A histidine juts from a helix of MobA, a molybdopterin-guanine dinucleotide biosynthesis protein from Micrococcales, amid aspartates and patches of hydrophobic side chains. That surface is the target of an antibody Fv, which we follow swap by swap. Every structure and verdict here comes from computation, with no affinity measured in a lab.

The target: MTDHQPVDGTDHPLADHEPPAPAGAAAHQPVGDDLHRWVLDLVDTLGVDPDAVDIDVLLDLARDVAHAVGRPAVPVTAFLVGCAVGADGGDRVALERAVARVQGRTAVWPGATT

The starting Fv: VH: QVQLVQSGAEVKKPGSSVKVSCKASGGTSYRLGISWVRQAPGQGLEWMGWIYSGNGQTNYAQKFQGRVIITADESSNTAYMELNSLKSEDTAVYYCAKIILGIVSSYGITGGLYLYIWGQGTMVTVSS VL: DIVLTQTPLSLPVSLGDQASISCRSSQSVLHKNGKTYLHWYLQKPGQSPKLLIYKASKRASGVPDRFSGSGSGTDFTLKISRVEAEDLGVYFCSQGVQLSSITFGAGTKLELK

Predicted complex (target, then binder):
């Protein structure tokens, strides 16, 4: 009998993360497991190394870009990061270098008010 | 250039504890994933455990379960390894290494692991 | 735990030789995502280990192309096409397919005859 227990420390996220729908809210916003599954499908479809993708770090960067520059900058920045990563070997190290450089630019961007 | 800088060498008596720090620099400051690996003199590499600060997940090698505590502080981009109830056979160089996981999100981790960048090592000597 | 058995444990060479190091796992290191989490590290004398090859065959950044990794299932090989002095040290294979039980081989010391 094949045991369905994960060996890599991942649980079965869909079963563990299906909260009740909010009362009266018909929002069709993606939940965390929908984003994770979408990324898995795209990684396979596009032939990207899945270990080159760090969803948490990319979302953290997106938040910094949105706050420092504006929400429309988020998808443009993500595209530019993808281009830089592809030109730099297409691996996790390339991603971390590109994200660190953009993070540094958001920290000093003139639109950040205090 | 991502770098990991560890705290300095320690000389400890049996029964005491040691806490080694590992500060990451030159990369992102968003999330920190660190594994600890030790090497006794003239011996191979022995995995102790890892932490991912994004979700606080830890994994410890069974041999060290109950004696090792691995923590991370995202604000200082620093991880710590504390080994309790030290014995002479715990004399080793203790390395931290930045982990790379498969697809990582707040929902979970899908994939395996490898160690990307290693710290310089911290010699811990346990002698009476 | 997945046991990794390296052979040979000591590999004497002359500079310019081709070298080959084997790693055999006690069970598959193929993850359900289709990727193989078998890695190679080099520890040069007096230094920390460094990543050479990850996921069986991918060279880490800055690793010269004289290093190549191959294999599948449970049998893996690291090859050095022409050994240079800077390649001397101890080579460890490692698996990261089991996130709760990372393991290393015993190491192969590449040394001058």
């Amino acid at each position: 009998m094949t045991d369905h227990q994960p060996v890599d420390g991942t649980d079965h996220p869909l079963a563990d993360h299906e909260p009740p729908a909010p009362a009266g809210a018909a929002a069709h916003q993606p939940v965390g497991d929908d984003l994770h599954r979408w990324v898995l499908d795209l990684v396979d479809t596009l032939g990207v190394d899945p270990d080159a993708v760090d969803i948490d770090v990319l979302l953290d960067l997106a938040r910094d870009v949105a706050h420092a520059v504006g929400r429309p900058a988020v998808p443009v920045t993500a595209f530019l990061v993808g281009c830089a990563v592809g030109a730099d070997g297409g691996d996790r190290v390339a991603l971390e270098r590109a994200v660190a450089r953009v993070q540094g630019r958001t920290a000093v961007w003139p639109g950040a008010t205090t | 250039q991502v770098q990991l800088v560890q705290s300095g060498a320690e000389v400890k008596k049996p029964g005491s504890s040691v806490k080694v720090s590992c500060k990451a620099s030159g990369g992102t400051s968003y999330r920190l994933g660190i594994s600890w690996v030790r090497q006794a003199p003239g011996q191979g590499l022995e995995w102790m455990g890892w932490i991912y600060s994004g979700n606080g997940q830890t994994n410890y090698a069974q041999k060290f379960q109950g004696r090792v505590i691995i923590t991370a502080d995202e604000s200082s981009n620093t991880a710590y390894m504390e080994l309790n109830s030290l014995k002479s056979e715990d004399t080793a160089v203790y390395y931290c290494a930045k982990i790379i996981l498969g697809i990582v999100s707040s929902y979970g981790i899908t994939g395996g692991l490898y160690l990307y960048i290693w710290g310089q090592g911290t010699m811990v000597t346990v002698s009476s | 735990d997945i046991v990794l058995t390296q052979t040979p444990l000591s590999l004497p060479v002359s500079l310019g030789d081709q070298a080959s190091i084997s790693c055999r796992s006690s069970q598959s290191v193929l993850h359900k995502n289709g990727k193989t989490y078998l890695h190679w590290y080099l520890q040069k004398p007096g230094q920390s280990p460094k990543l050479l090859i990850y996921k069986a065959s991918k060279r880490a950044s800055g690793v010269p192309d004289r290093f190549s990794g191959s294999g599948s299932g449970t049998d893996f090989t690291l090859k050095i096409s022409r050994v240079e002095a800077e390649d001397l040290g101890v080579y460890f294979c490692s698996q990261g397919v089991q996130l709760s039980s990372i393991t290393f081989g015993a190491g192969t010391k590449l040394e001058l005859k």

Numbering runs sequentially along each chain, with no antibody scheme. Binder residues are marked VH or VL, and each mutant is compared with the parent sequence, the best design so far.

Problem: What does VH Ile109→Met do in CDR-H3?

Solution: Computed binding holds about level, and the parent sequence stays. The isoleucine has no steady partner, and the methionine only grazes MobA's His36. The pose shifts, trading contacts elsewhere for no clear gain.

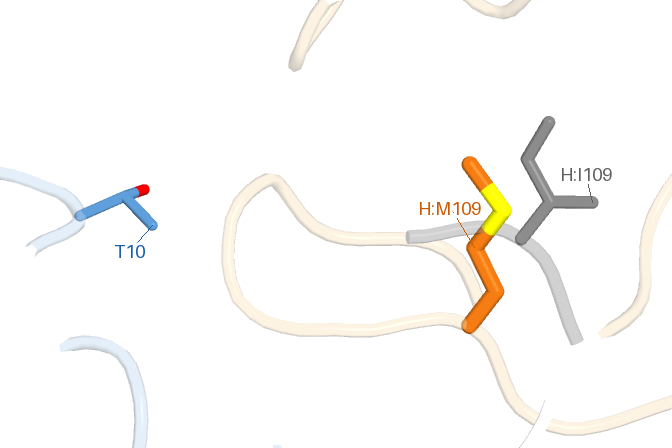
VH Ile109→Met near MobA's Thr10, with the old side chain gray, the new one orange and target residues blue. In every panel, a dashed line is a polar contact in that particular model; the discussion ignores those that don't recur across predictions.

Problem: How does VH Tyr30→Trp fare in CDR-H1?

Solution: It underperforms in silico and is dropped. The tyrosine lies against MobA's Val57, Asp60, Leu61, Asp64, Val99 and Gln103, and hydrogen bonds to Asp64. Tryptophan yields no reliable pose, so we can only infer that its bulkier, hydroxyl-free ring fits less well.

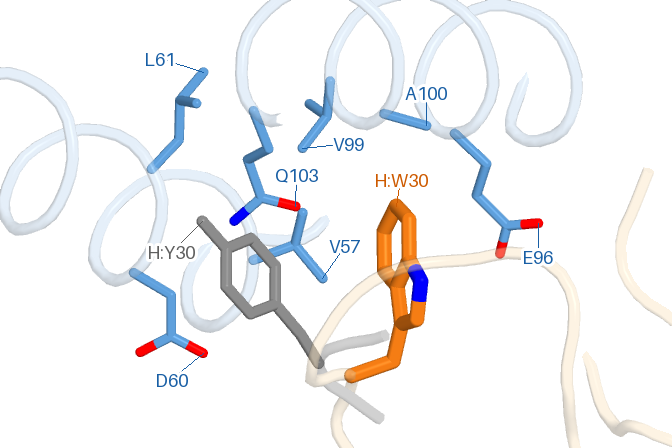
VH Tyr30→Trp with target residues including Val57, Asp60, Leu61 and Val99.

Problem: What follows from VH Thr110→Gly in CDR-H3?

Solution: Predicted affinity is about unchanged, so threonine stays. It hydrogen bonds to MobA's His36 and rests on Leu40, whereas glycine merely brushes both. Those side-chain contacts appear dispensable.

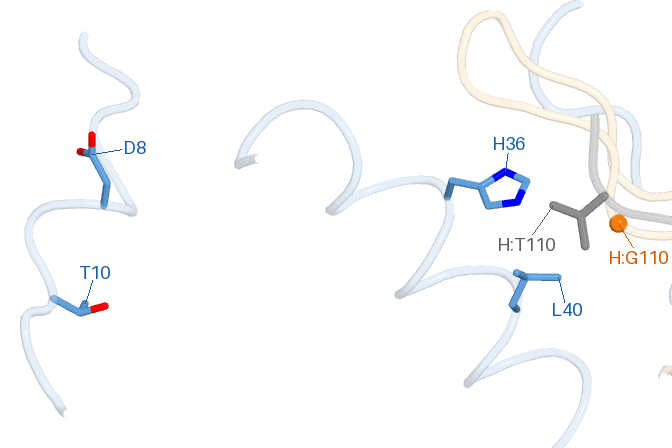
VH Thr110→Gly with MobA's Asp8, Thr10, His36 and Leu40.

Problem: What about VH Ser105→Arg, in the same loop?

Solution: The mutant ties in silico and is not kept. Serine hydrogen bonds to MobA's His36 and touches Ile55. Arginine leans on His36 and forms a salt bridge with Asp56. However, VH Arg31 loses its own bridge to Asp56 as the pose shifts, so the new pairing may simply replace the old.

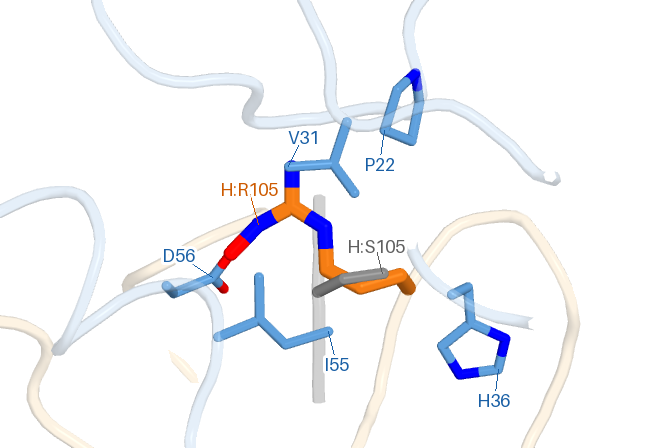
VH Ser105→Arg near MobA's His36, Ile55 and Asp56, with the old binder laid onto the new pose.

Problem: How does VL Leu99→Glu play out in CDR-L3?

Solution: Computed binding stays much the same, and leucine remains. It touches MobA's Asp8 and Gly9, while glutamate finds no lasting partner. This contact near the target's N-terminus seems to contribute little.

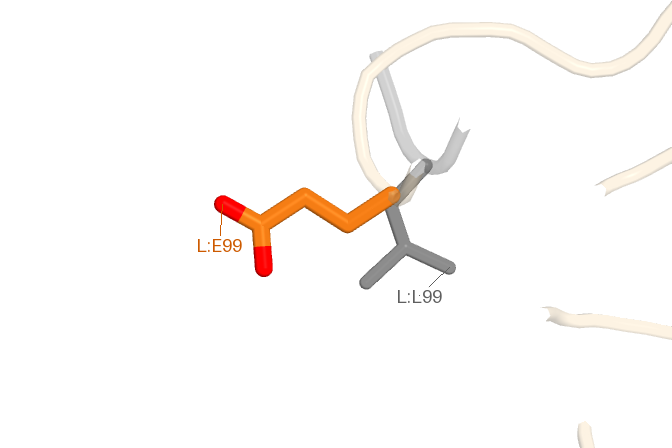
VL Leu99→Glu, with the old binder laid onto the new pose and no target residue close enough to draw.

Problem: What happens with VH Thr110→Leu?

Solution: Predicted affinity falls, and the swap is discarded. No trustworthy pose emerges to compare with threonine's contacts at MobA's His36 and Leu40. Since glycine is tolerated, crowding by the larger leucine is a likelier cause than the missing hydroxyl.

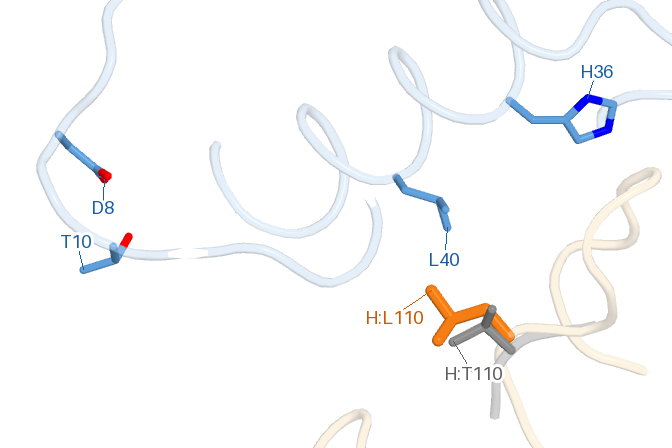
VH Thr110→Leu with MobA's Asp8, Thr10, His36 and Leu40.

Problem: What is the effect of VH Tyr30→Val?

Solution: Computed binding goes down sharply, so tyrosine stays. The complex cannot be placed with confidence. Valine is hydrophobic, but probably too short to cover the surface between MobA's Leu61 and Val99, and it cannot hydrogen bond to Asp64 through its side chain.

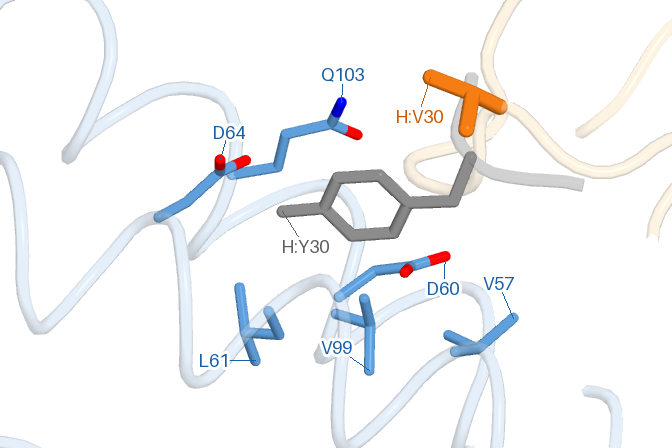
VH Tyr30→Val laid onto the earlier design's pose, near MobA's Val57, Leu61, Asp64 and Val99.

Problem: And VH Tyr30→Asn?

Solution: This mutant underperforms in silico, again without a dependable pose, and is set aside. Asparagine can donate hydrogen bonds but lacks the ring and the reach. Together, the swaps here suggest that the site wants both tyrosine's shape and its hydroxyl at MobA's Asp64.

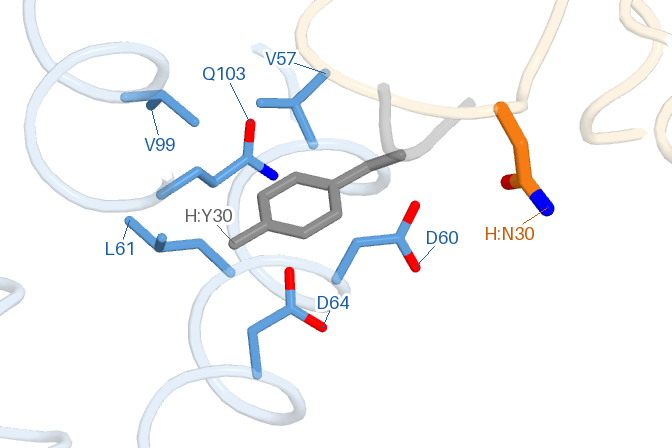
VH Tyr30→Asn near MobA's Asp60, Leu61, Asp64 and Gln103.

Problem: Where does VH Ser105→Gln lead?

Solution: Predicted affinity barely moves, leaving the parent sequence in place. Glutamine reproduces serine's hydrogen bond to MobA's His36 and its packing against His36 and Ile55. The longer side chain apparently does the same job.

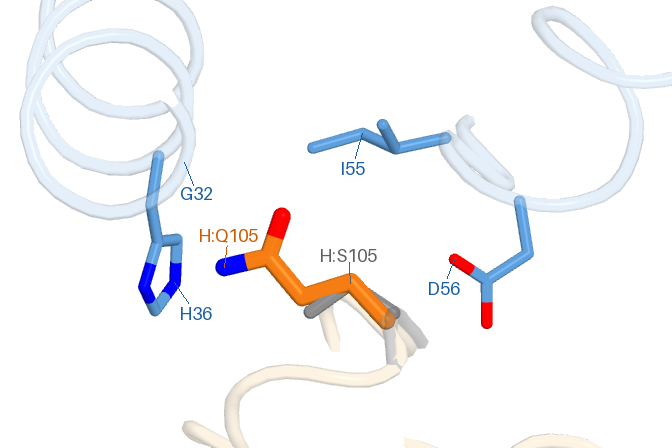
VH Ser105→Gln with MobA's Gly32, His36, Ile55 and Asp56.

Problem: How does CDR-H3 respond to VH Gly111→Ser?

Solution: Computed binding goes down, and glycine is retained. It has no steady target contact and the mutant's pose is uncertain, so contacts offer no explanation. The loop may need a backbone shape that glycine adopts more easily.

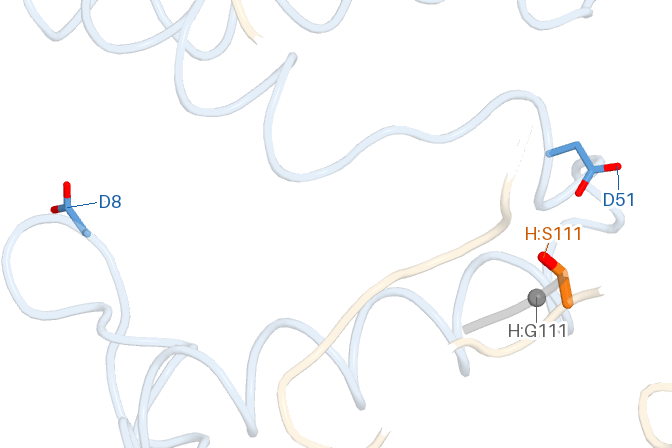
VH Gly111→Ser with MobA's Asp8 and Asp51.

Problem: What comes of VH Thr28→Tyr in CDR-H1?

Solution: It outperforms in silico and becomes the parent sequence. Threonine touches MobA's Val99 and Ala100. Tyrosine keeps those contacts and extends to Val57 and Glu96, plausibly burying more of this largely hydrophobic helical surface. In the shifted pose, VH Tyr116 also gains a hydrogen bond to Glu96.

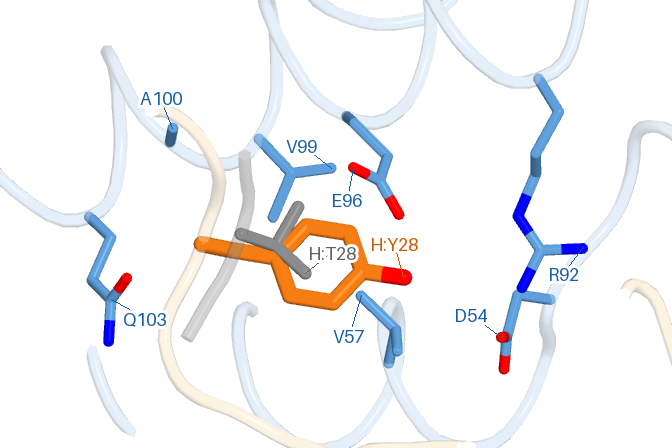
VH Thr28→Tyr near MobA's Val57, Glu96, Val99 and Ala100, with the old binder laid onto the new pose.

Problem: With VH Tyr28 in place, what does VH Tyr52→Arg do in CDR-H2?

Solution: Predicted affinity rises, and arginine joins the parent sequence. Tyrosine hydrogen bonds to MobA's Asp56, whereas arginine forms salt bridges with both Asp54 and Asp56. Its broad, positive guanidinium group suits these neighbouring carboxylates, which likely outweighs some packing lost elsewhere as the pose moves.

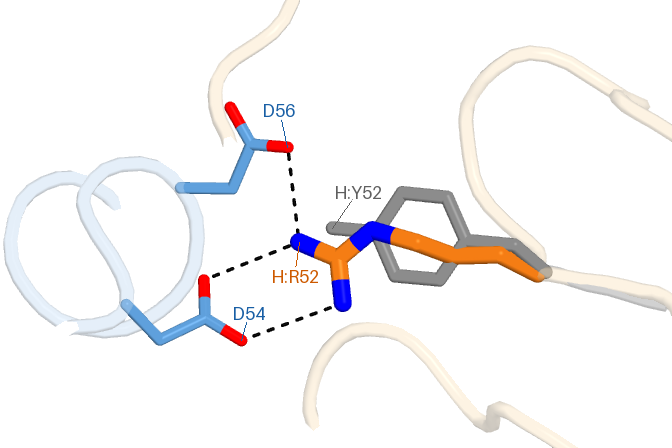
VH Tyr52→Arg with MobA's Asp54 and Asp56.

Problem: How does VH Tyr107→Asp fare in CDR-H3?

Solution: The mutant underperforms in silico by a wide margin and is rejected. Tyrosine lies against MobA's Gly32 and Asp33. Aspartate instead touches Pro30 and hydrogen bonds to the Gly32 backbone, while the altered pose brings VH Glu74 near MobA's Asp60. Losing the ring and adding negative charge against an acidic target may both hurt.

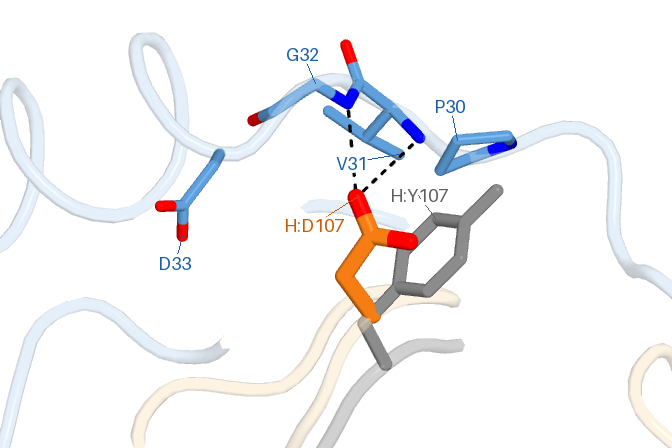
VH Tyr107→Asp with MobA's Pro30, Val31, Gly32 and Asp33.

Problem: What does VH Ser105→Asn do in the current parent sequence?

Solution: Computed binding goes down, so serine stays. Asparagine preserves the hydrogen bond to MobA's His36 and the contact with Ile55, so local contacts don't explain the drop. The pose shifts and VH Tyr114 loses its packing on MobA's Asp51, which may contribute. Size alone is an unlikely cause, since the earlier parent sequence tolerates glutamine and arginine.

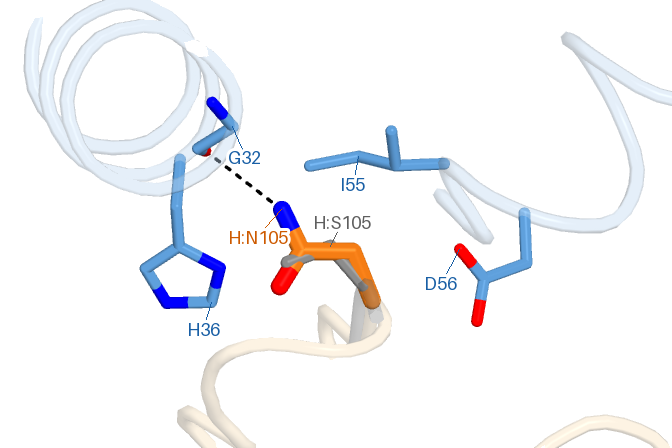
VH Ser105→Asn with MobA's Gly32, His36, Ile55 and Asp56.

Problem: What is the result of VH Ile100→Tyr in CDR-H3?

Solution: Predicted affinity rises, and the swap is kept. Isoleucine touches only MobA's Arg92. Tyrosine holds that contact, reaches Pro50 and Asp51, and hydrogen bonds to the Pro50 backbone. Linking the target's helix and loop probably helps, as may a pose shift that brings VH Tyr28 onto MobA's Leu95.

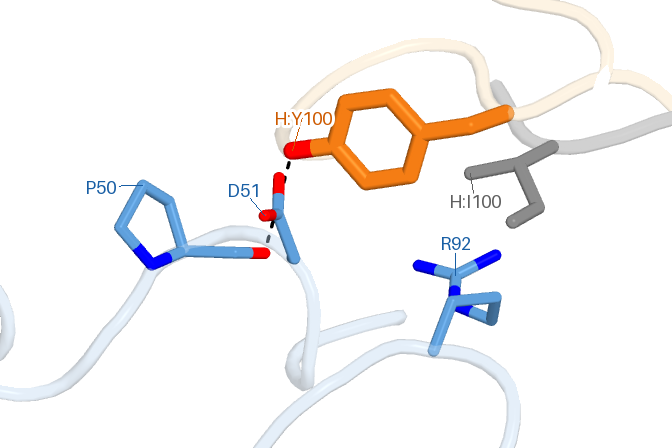
VH Ile100→Tyr with MobA's Pro50, Asp51 and Arg92.

The best design carries VH Thr28→Tyr/Tyr52→Arg/Ile100→Tyr. It far outperforms the starting Fv in silico, with a confidently predicted interface.

Its sequence: VH: QVQLVQSGAEVKKPGSSVKVSCKASGGYSYRLGISWVRQAPGQGLEWMGWIRSGNGQTNYAQKFQGRVIITADESSNTAYMELNSLKSEDTAVYYCAKIYLGIVSSYGITGGLYLYIWGQGTMVTVSS VL: DIVLTQTPLSLPVSLGDQASISCRSSQSVLHKNGKTYLHWYLQKPGQSPKLLIYKASKRASGVPDRFSGSGSGTDFTLKISRVEAEDLGVYFCSQGVQLSSITFGAGTKLELK

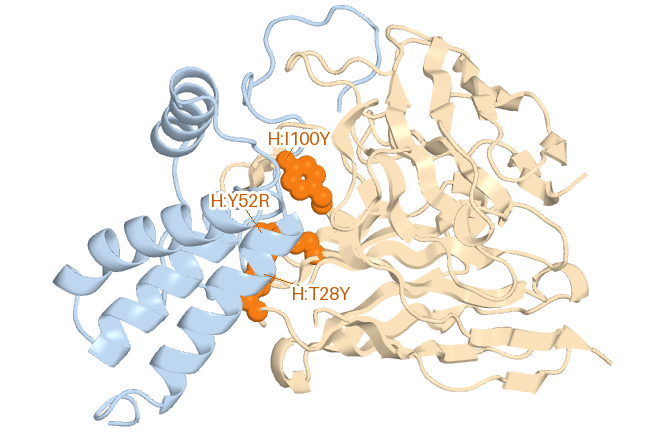
The final complex, with MobA pale blue, the Fv pale orange and side chains that differ from the start as orange spheres.

So what does MobA want? The predictions favor tyrosines where a ring can cover a broad surface: VH Tyr28 and Tyr30 on the helices bearing the target's Val57, Leu61 and Val99, VH Tyr100 between its Pro50 and Arg92, and VH Tyr107 by its Gly32 and Asp33. They also favor arginine at VH position 52, facing MobA's Asp54 and Asp56. The final model pairs other positive charges with acids too, though no swap tests them: VH Arg31 with the target's Asp56 and Asp60, VH Lys98 with Glu96, and VL Lys55 and Lys58 with Asp49 and Asp51.

Around MobA's His36, nothing tried improves on VH Ser105 or Thr110, and the predictions favor keeping the adjacent VH Gly111. They argue against replacing VH Tyr30, and against asparagine at VH position 105, aspartate at 107 or a bulky leucine at 110.